The starting design is an 86-residue minibinder of three helices, set against a carrier domain-containing protein from Bacillales. Every structure and every verdict on binding here is computed, not measured.

Target sequence: MREKLLELVLKTIDEFNIAYQQKLPLEKGEETPLYGKDGVVDSLGLVSLIVMIEQAIEDEWEVSLILADERALSQKTSPFLNVSLLVNYINSLMDEEIPVWTDRSL

Starting design: SRAQRAMLVSLLEAIKGRAIREIRRHSTLEGQLYLVKQLRSEERFLFGLLYGDPDPELVEIARDEQVKFLRFIDALEREVRRKFAQ

Predicted starting complex, target first:
């Protein structure tokens, strides 16, 4: 699961770079900085990337996971600092419980 | 800038599309109103983050686009309520 999620996130960042002419340094893999002190994108870039990742997850696993939510803000360390932290956060949401923000009953 | 506005517009169109698709998957007033509530929560998170950006041009663009996006959400809620009022 984590490996597929990492692969999906990195693929989405590649698409993001092309679509918005951004230069997130994908050669760094999991260490790729996103937002914050060492980050490459501004607030708009971050929000756009988050929504693209949400869409990619829905396309792949048919799960409507909301990342742009106050749960992300309550994390001890921001999940938006780099790819590794973001993947860990998404993985924890998918592992711990069915996302409470979807209306779907299983 | 013009590129910033285009990027924000594209983002908001994607969110609107997802909201419409999710609403179509639910047949009850309560389910559809819950999705509207979640959309309003997402709107607050997105624009709250954008308003904190140090770039004043981006903040101004966000202010303009927020008005339009709130109108969309309000219209969507009215349509949901109208549909079930009959």
């Amino acid at each position: 699961m984590r490996e597929k999620l990492l692969e999906l996130v990195l693929k989405t960042i590649d698409e993001f770079n092309i679509a918005y002419q951004q230069k997130l340094p994908l050669e760094k893999g999991e260490e790729t900085p996103l937002y914050g002190k060492d980050g490459v994108v501004d607030s708009l870039g971050l929000v756009s990337l988050i929504v693209m990742i949400e869409q990619a997850i829905e396309d792949e696993w048919e799960v409507s996971l909301i990342l742009a939510d106050e749960r992300a803000l309550s994390q001890k360390t921001s999940p938006f600092l780099n790819v590794s932290l973001l993947v860990n956060y998404i993985n924890s949401l998918m592992d711990e419980e069915i996302p409470v923000w979807t209306d779907r009953s299983l | 800038s013009r590129a910033q506005r285009a990027m924000l517009v594209s983002l908001l169109e994607a969110i609107k599309g997802r909201a419409i698709r999710e609403i179509r998957r639910h047949s009850t007033l309560e389910g559809q109103l819950y999705l509207v509530k979640q959309l309003r929560s997402e709107e607050r998170f997105l624009f709250g983050l954008l308003y904190g950006d140090p770039d004043p041009e981006l903040v101004e663009i966000a202010r303009d686009e927020q008005v339009k996006f709130l109108r969309f959400i309000d219209a969507l809620e009215r349509e949901v309520r109208r549909k079930f009022a009959q």

Helix 1 of the binder lays M7 against target F16, Y20 and L44, and L11 against target V47, S48 and V51. Further along, its R18 and R25 form salt bridges with target E54 and E58. On helix 2, binder F45 rests on target A68, D69 and L73, while binder L46, L49 and L50 cover target V47, S43 and L44. Binder E42 lies near target E54. In the following loop, binder D53 hydrogen-bonds to target S43, close to target D42.

Each trial is compared with the reference, the best design so far, which at first is the starting design.

## Trial 1: R25I

The substitution under evaluation is R25I, in helix 1, and the result is predicted to bind about as tightly as the reference. Isoleucine gives up the salt bridge to target E58 and finds no lasting partner, which suggests that this charge pair adds little. R25 stays.

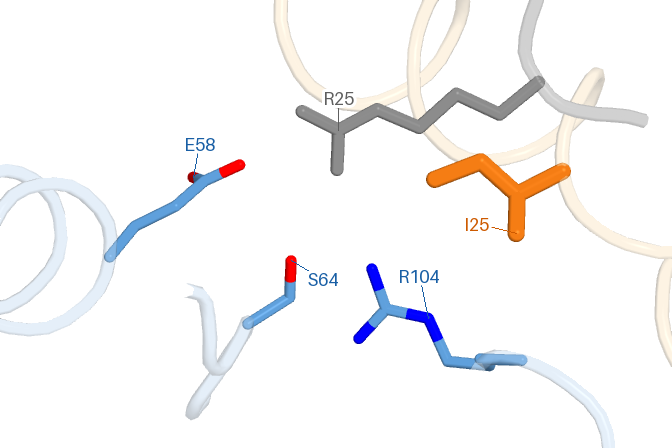
R25I with target E58, S64 and R104; close-ups show the old side chain in gray, the new one in orange and target residues in blue. In every panel, a dashed line is a polar contact in that particular model; only those that persist from model to model count as bonds in the text.

## Trial 2: Q4G

With Q4G, near the start of helix 1, predicted binding stays level. Glutamine lies against target L44, which glycine only grazes. Elsewhere, binder S41 gains a hydrogen bond to target D69, and binder I15 loses touch with target V51. The glutamine appears dispensable, but the reference is unchanged.

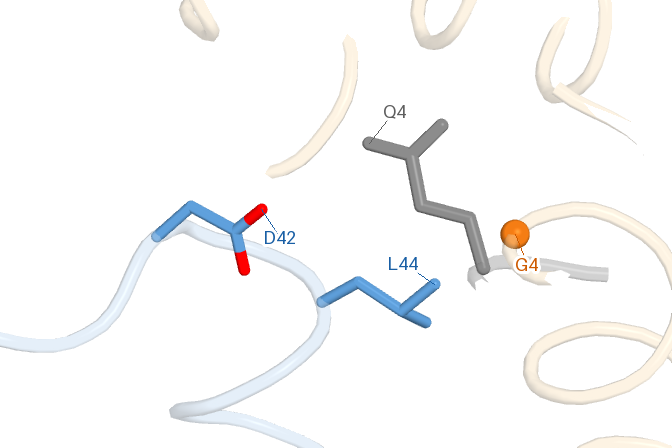
Q4G beside target D42 and L44.

## Trial 3: L11F

Set the helix 1 variant L11F against the reference, and the two are expected to bind about equally. Phenylalanine meets the same target residues as leucine: V47, S48 and V51. Binder M7 also reaches target S48, and binder L46 reaches target A68, but the extra contact brings no evident benefit. The substitution is not kept.

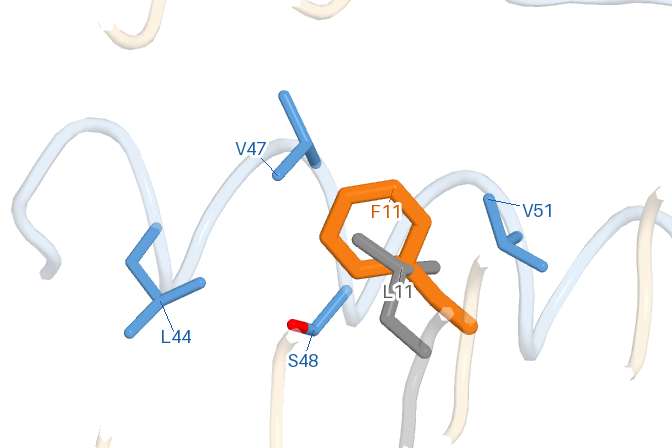
L11F with target L44, V47, S48 and V51.

## Trial 4: R18A

In the modelled complex, R18A in helix 1 is an affinity-neutral change. The salt bridge to target E54 disappears, and alanine makes no stable contact in its place. The attraction may only just repay the cost of fixing and desolvating a long, charged side chain. The reference stands.

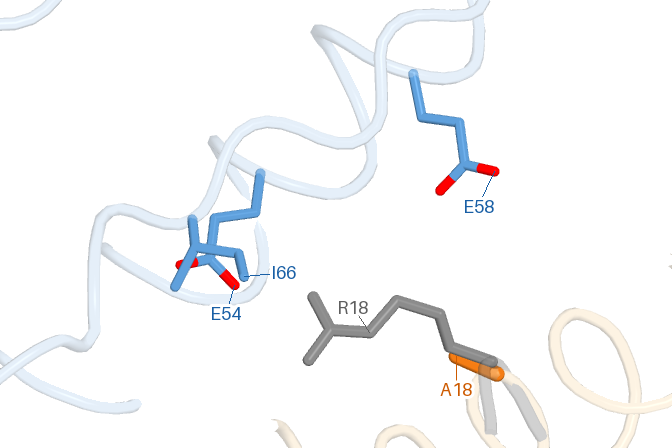
R18A near target E54, E58 and I66.

## Trial 5: Q38S

The Q38S variant, altered in helix 2, is predicted to bind about as strongly as the reference. Glutamine has no consistent target partner here, and serine only brushes target I66, so little seems to be at stake in the exchange. Q38 stays.

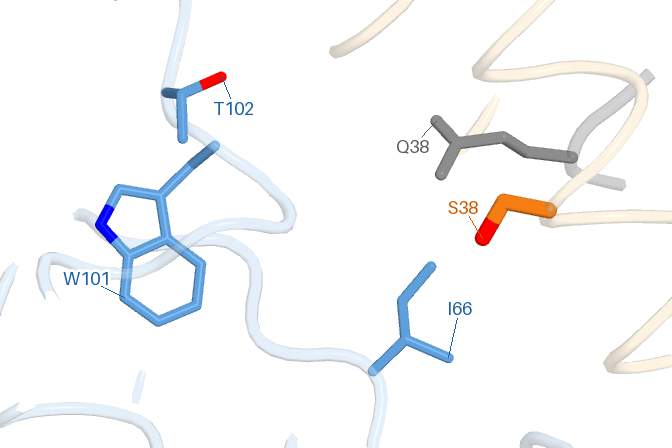
Q38S with target I66, W101 and T102.

## Trial 6: L8V

Here the substitution is L8V, in helix 1, and the computed binding is about as tight as the reference's. Leucine and valine both lean on target L44, so the shorter hydrophobic side chain apparently does the same job. The reference keeps L8.

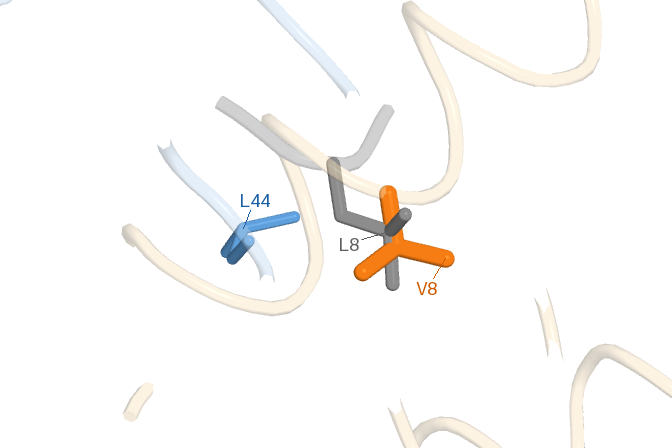
L8V next to target L44.

## Trial 7: E42Q

Given E42Q in helix 2, predicted binding rises. Glutamate holds a negative charge close to target E54, whereas glutamine is neutral and settles against target I66. The two side chains are nearly the same size, so relief of charge repulsion is the likely cause, perhaps helped by the new packing. E42Q is carried forward into the reference.

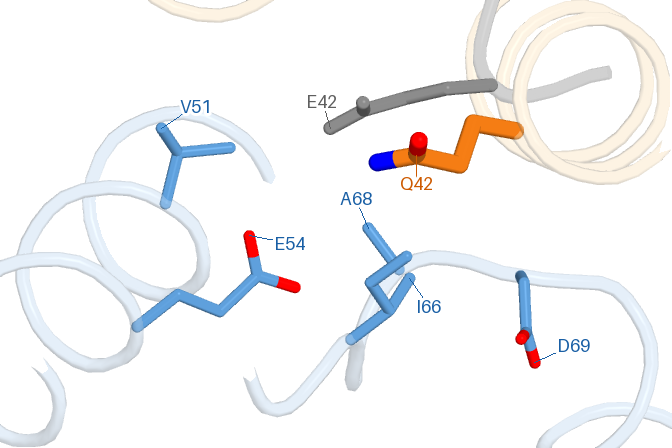
E42Q among target V51, E54, I66, A68 and D69.

## Trial 8: D53V

Compared with the reference, the D53V variant, changed in the loop after helix 2, is expected to bind more weakly. Aspartate hydrogen-bonds to both the backbone and the side chain of target S43, while valine hardly reaches that residue. Binder L49 trades its packing on target S43 for a backbone hydrogen bond, binder L58 leaves target L44, and binder Y34 meets target V100.

Valine does remove a like charge near target D42, but the aspartate's hydrogen bonds seem to be worth more than that relief. D53 stays.

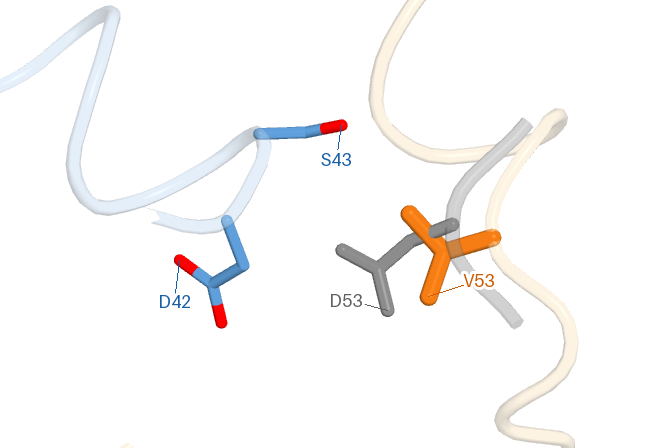
D53V beside target D42 and S43.

## Trial 9: S10T

For the bound design, S10T in helix 1 is computed to leave affinity about where it is. In the current reference, serine only skims target Y20, and threonine holds no regular contact. The position appears peripheral, and S10 is retained.

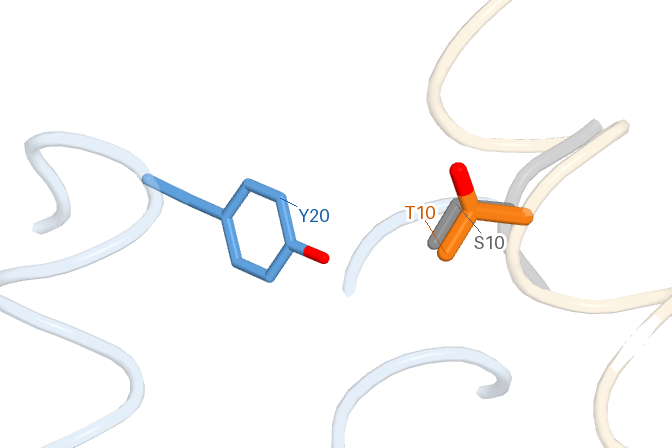
S10T near target Y20.

## Trial 10: R18Y

The helix 1 variant R18Y is predicted to bind far less strongly. In this reference, arginine forms salt bridges with target E54 and E58, lies against S64 and hydrogen-bonds to the backbone of L65. Tyrosine instead hydrogen-bonds to target E58 and S64 and presses on E58 and W101.

Three neighbouring contacts also go: binder R21 with target E58, binder E22 with target S64, and binder Q42 with target I66. Since alanine is tolerated here in the starting design, disruption by the rigid ring is a likelier cause than loss of charge alone. The substitution is dropped.

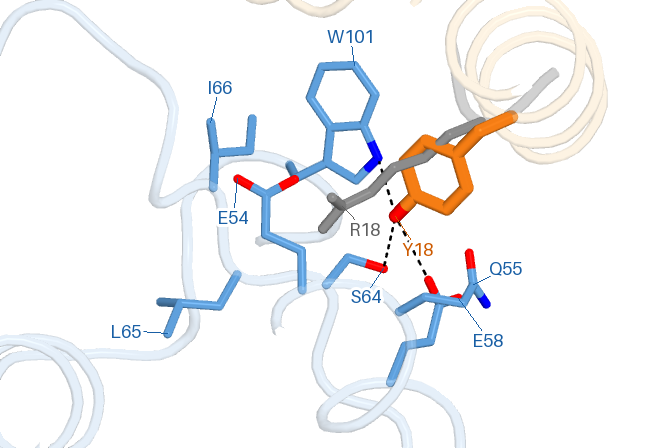
R18Y among target E54, E58, S64, L65, I66 and W101.

## Trial 11: Q42R and F45H

This trial evaluates Q42R with F45H, both in helix 2, and the resulting binder is predicted to be about as tight as the reference. Arginine keeps the contact with target I66 and adds a salt bridge to E54 and a hydrogen bond to the backbone of L65. Histidine keeps target A68 and D69 but lacks phenylalanine's reach to L73 and F80.

The pose shifts, and binder R18 exchanges its salt bridge with target E54 for one with D59. Better charge pairing may offset poorer hydrophobic packing, but the two effects cannot be separated. Neither substitution is kept.

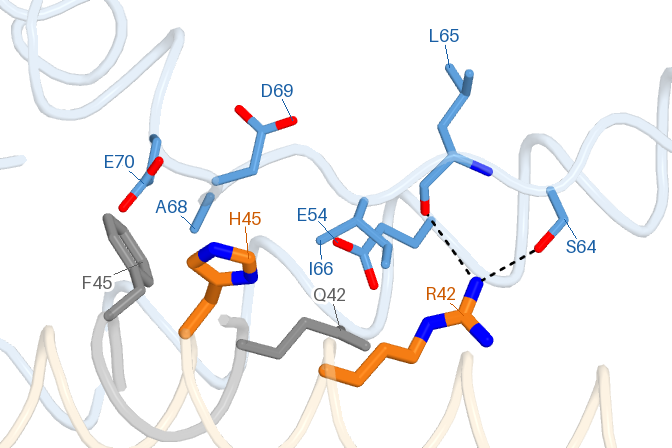
Q42R and F45H with target E54, L65, I66, A68 and D69.

## Trial 12: L11A

With L11A in helix 1, modelled binding rises sharply. Leucine spans target V47, S48 and V51, while alanine touches only V51. Around it, binder M7 gains target S48, binder E22 rests against target S64, and binder Q38 reaches target I66, although binder R18 loses its hydrogen bond to the backbone of target L65.

A plausible reading is that a small, helix-favoring residue lets the binder seat better against the target helix, which neither leucine nor phenylalanine allows. The contacts alone do not explain the size of the gain. L11A joins E42Q in the reference.

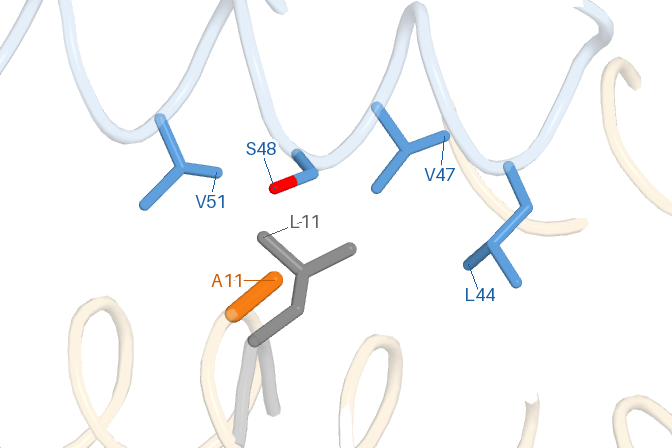
L11A facing target L44, V47, S48 and V51.

## Trial 13: R18Q and L46I

Against the reference, the variant with R18Q in helix 1 and L46I in helix 2 is expected to bind more tightly. Glutamine gives up the salt bridges to target E54 and E58 and lies against S64. Isoleucine keeps target V47 and lets go of A68.

New contacts join binder A14 to target Q55, binder R44 to target E70, and binder F45 to target I50. Others lapse, including binder Q38 with target I66 and binder L50 with target V47. The gain may come from this redistribution, and neither substitution can be credited alone. Both are carried forward.

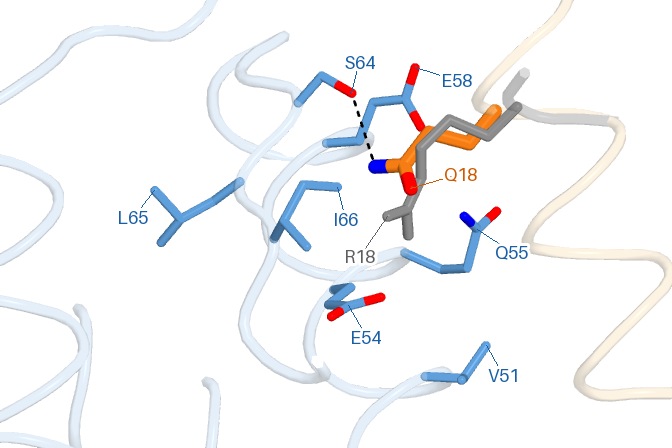
R18Q with target E54, Q55, E58 and S64.

## Trial 14: H26Q and S41R

In the complex, H26Q in the loop after helix 1 and S41R in helix 2 together have no clear effect on predicted affinity. Glutamine loses histidine's contact with target R104. Arginine replaces serine's hydrogen bond to the backbone of target E70 with a salt bridge to D69, and binder Q38 regains target I66. These exchanges may be small or may cancel. The reference is unchanged.

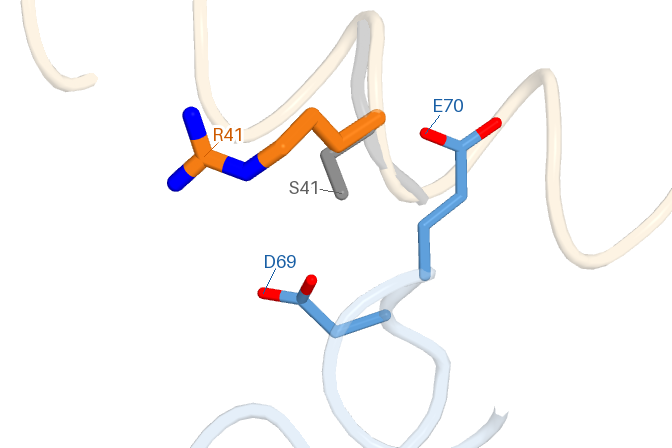
S41R beside target D69 and E70.

## Trial 15: F45D and L49K

The variant carrying F45D and L49K in helix 2 is expected to bind far less strongly. In the reference, phenylalanine sits among target I50, A68, D69, L73 and F80, and leucine covers target Y35, S43 and L46. Neither new side chain holds a contact, and the binder adopts a different pose.

Burying charges on this largely hydrophobic surface is probably too costly, and target D69 may also repel the aspartate. Each substitution's share of the loss is unknown, and neither is kept.

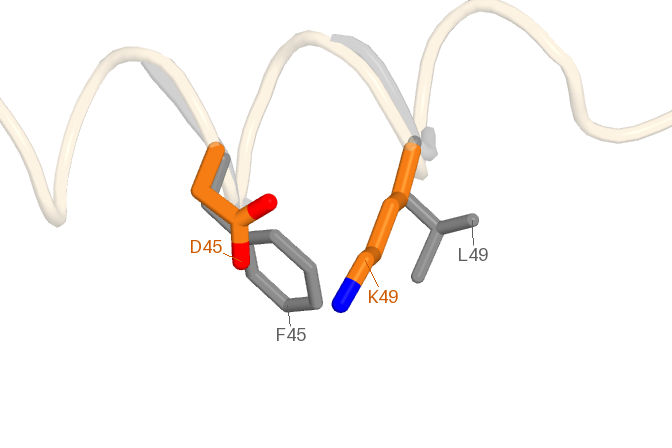
F45D and L49K, with the old binder laid onto the new pose and no target residue near enough to draw.

## Trial 16: M7L

Under evaluation is M7L, in helix 1, which gives a looser predicted binder than the reference. Methionine contacts target F16, Y20, L44 and S48, and leucine keeps all but F16. Binder S41 gains a hydrogen bond to target D69. The branched side chain seems to lack methionine's reach while offering nothing locally in return. M7 stays.

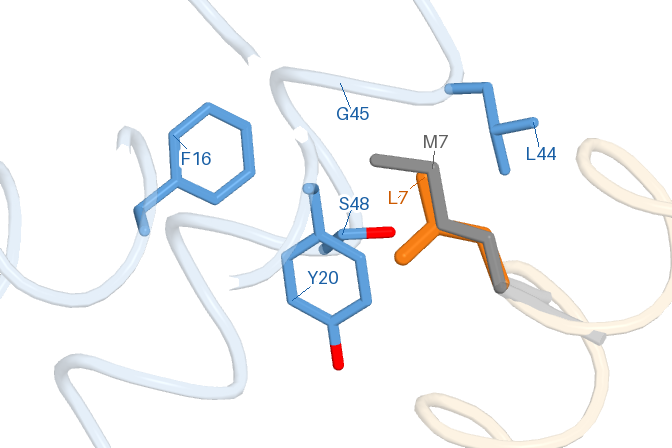
M7L among target F16, Y20, L44 and S48.

## Trial 17: M7Q

Given M7Q at the same position, computed binding holds level. Like leucine, glutamine keeps target Y20, L44 and S48 and loses F16, but it also hydrogen-bonds to S48. That bond, or an unbranched shape closer to methionine's, may make up for the missing contact. The reference retains methionine.

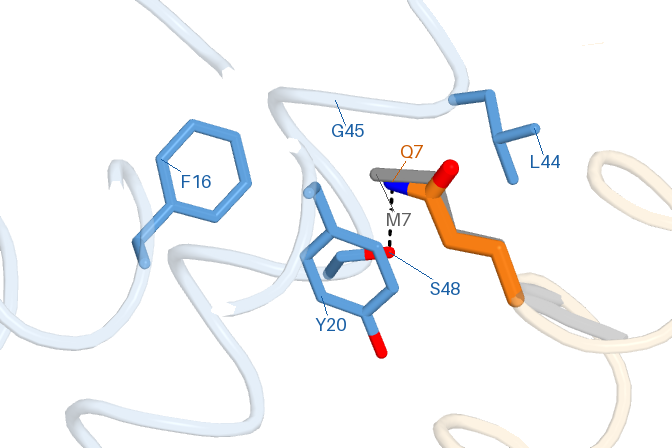
M7Q with target F16, Y20, L44 and S48.

## Trial 18: L8F and D53A

Beside the reference, the variant with L8F in helix 1 and D53A in the loop after helix 2 is predicted to be the weaker binder. Phenylalanine keeps target L44 and adds V47. Alanine removes the like charge near target D42, but loses the hydrogen bond to S43 and scarcely touches it.

Binder Q4 and M7 both come off target L44, and binder A14 off target Q55, while new contacts include a hydrogen bond from the backbone of binder L49 to target S43. The result agrees with D53V, though crowding by the new ring may contribute too. Neither substitution is kept.

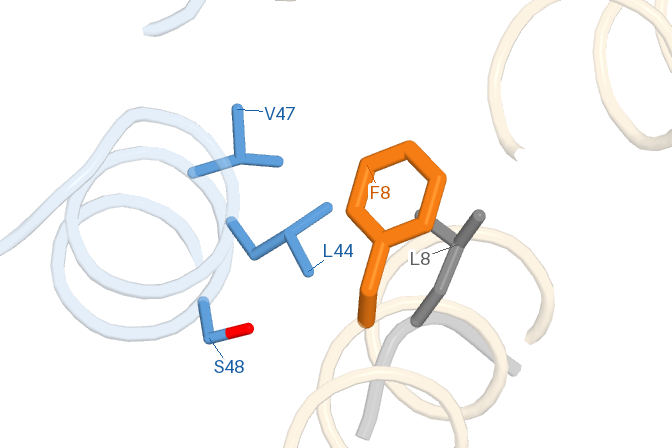
L8F next to target L44, V47 and S48.

## Trial 19: H26R

For the modelled complex, H26R in the loop after helix 1 is neutral for affinity. Histidine lies against target R104, while arginine, which shares that residue's positive charge, finds no lasting partner. As in the trial containing H26Q, this contact appears expendable. H26 stays.

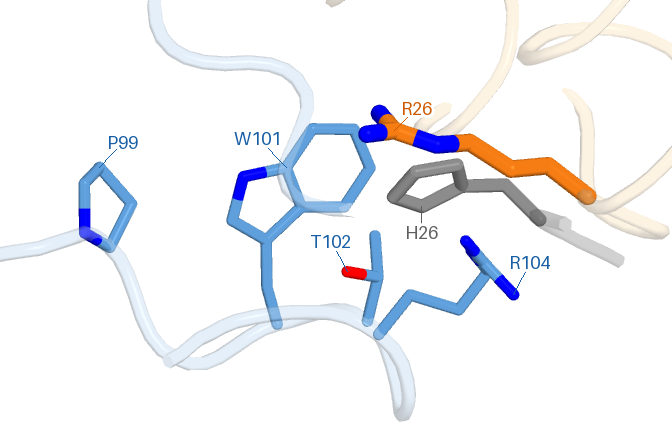
H26R near target P99, W101, T102 and R104.

## The final design and what the target wants

The best design overall comes from trial 13. It carries L11A, R18Q, E42Q and L46I, and is predicted to bind far better than the start, with a confidently modelled interface.

Final design: SRAQRAMLVSALEAIKGQAIREIRRHSTLEGQLYLVKQLRSQERFIFGLLYGDPDPELVEIARDEQVKFLRFIDALEREVRRKFAQ

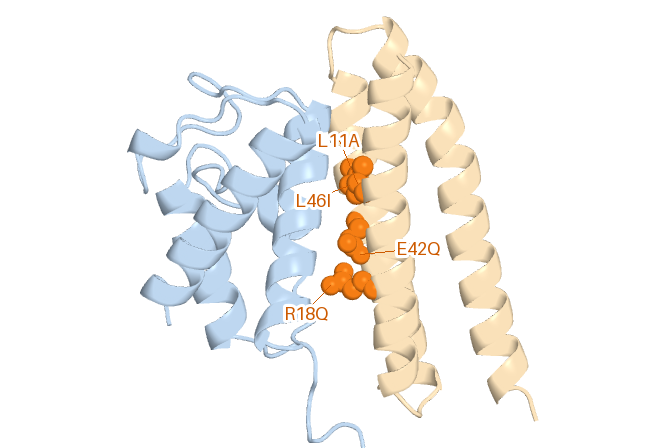
The whole final complex, with the target in pale blue, the binder in pale orange and the side chains that differ from the start as orange spheres.

The predictions favor a hydrophobic centre on helix 2. Binder F45 covers the patch around target I50, L73 and F80, binder I46 meets target V47, and binder L49 and L50 lie across target Y35, S43, L44 and L46. On helix 1, they favor a small residue, alanine, at position 11 opposite target V51. Binder position 7 does best with a long, unbranched side chain: methionine reaching target F16, or glutamine bonding to target S48.

Around that centre, the predictions prefer neutral glutamine to glutamate at binder position 42, near target E54, and aspartate at position 53 to hydrogen-bond with target S43. Glutamine at binder position 18 is favored in combination with I46, and the salt bridges from positions 18 and 25 appear optional. Binder positions 4, 10, 25, 26 and 38 are indifferent to the substitutions tried.

The binder changes that the predictions advise against are charges at 45 and 49 together, tyrosine at 18, leucine at 7, a return to bulk at 11 or to negative charge at 42, and a nonpolar replacement for D53.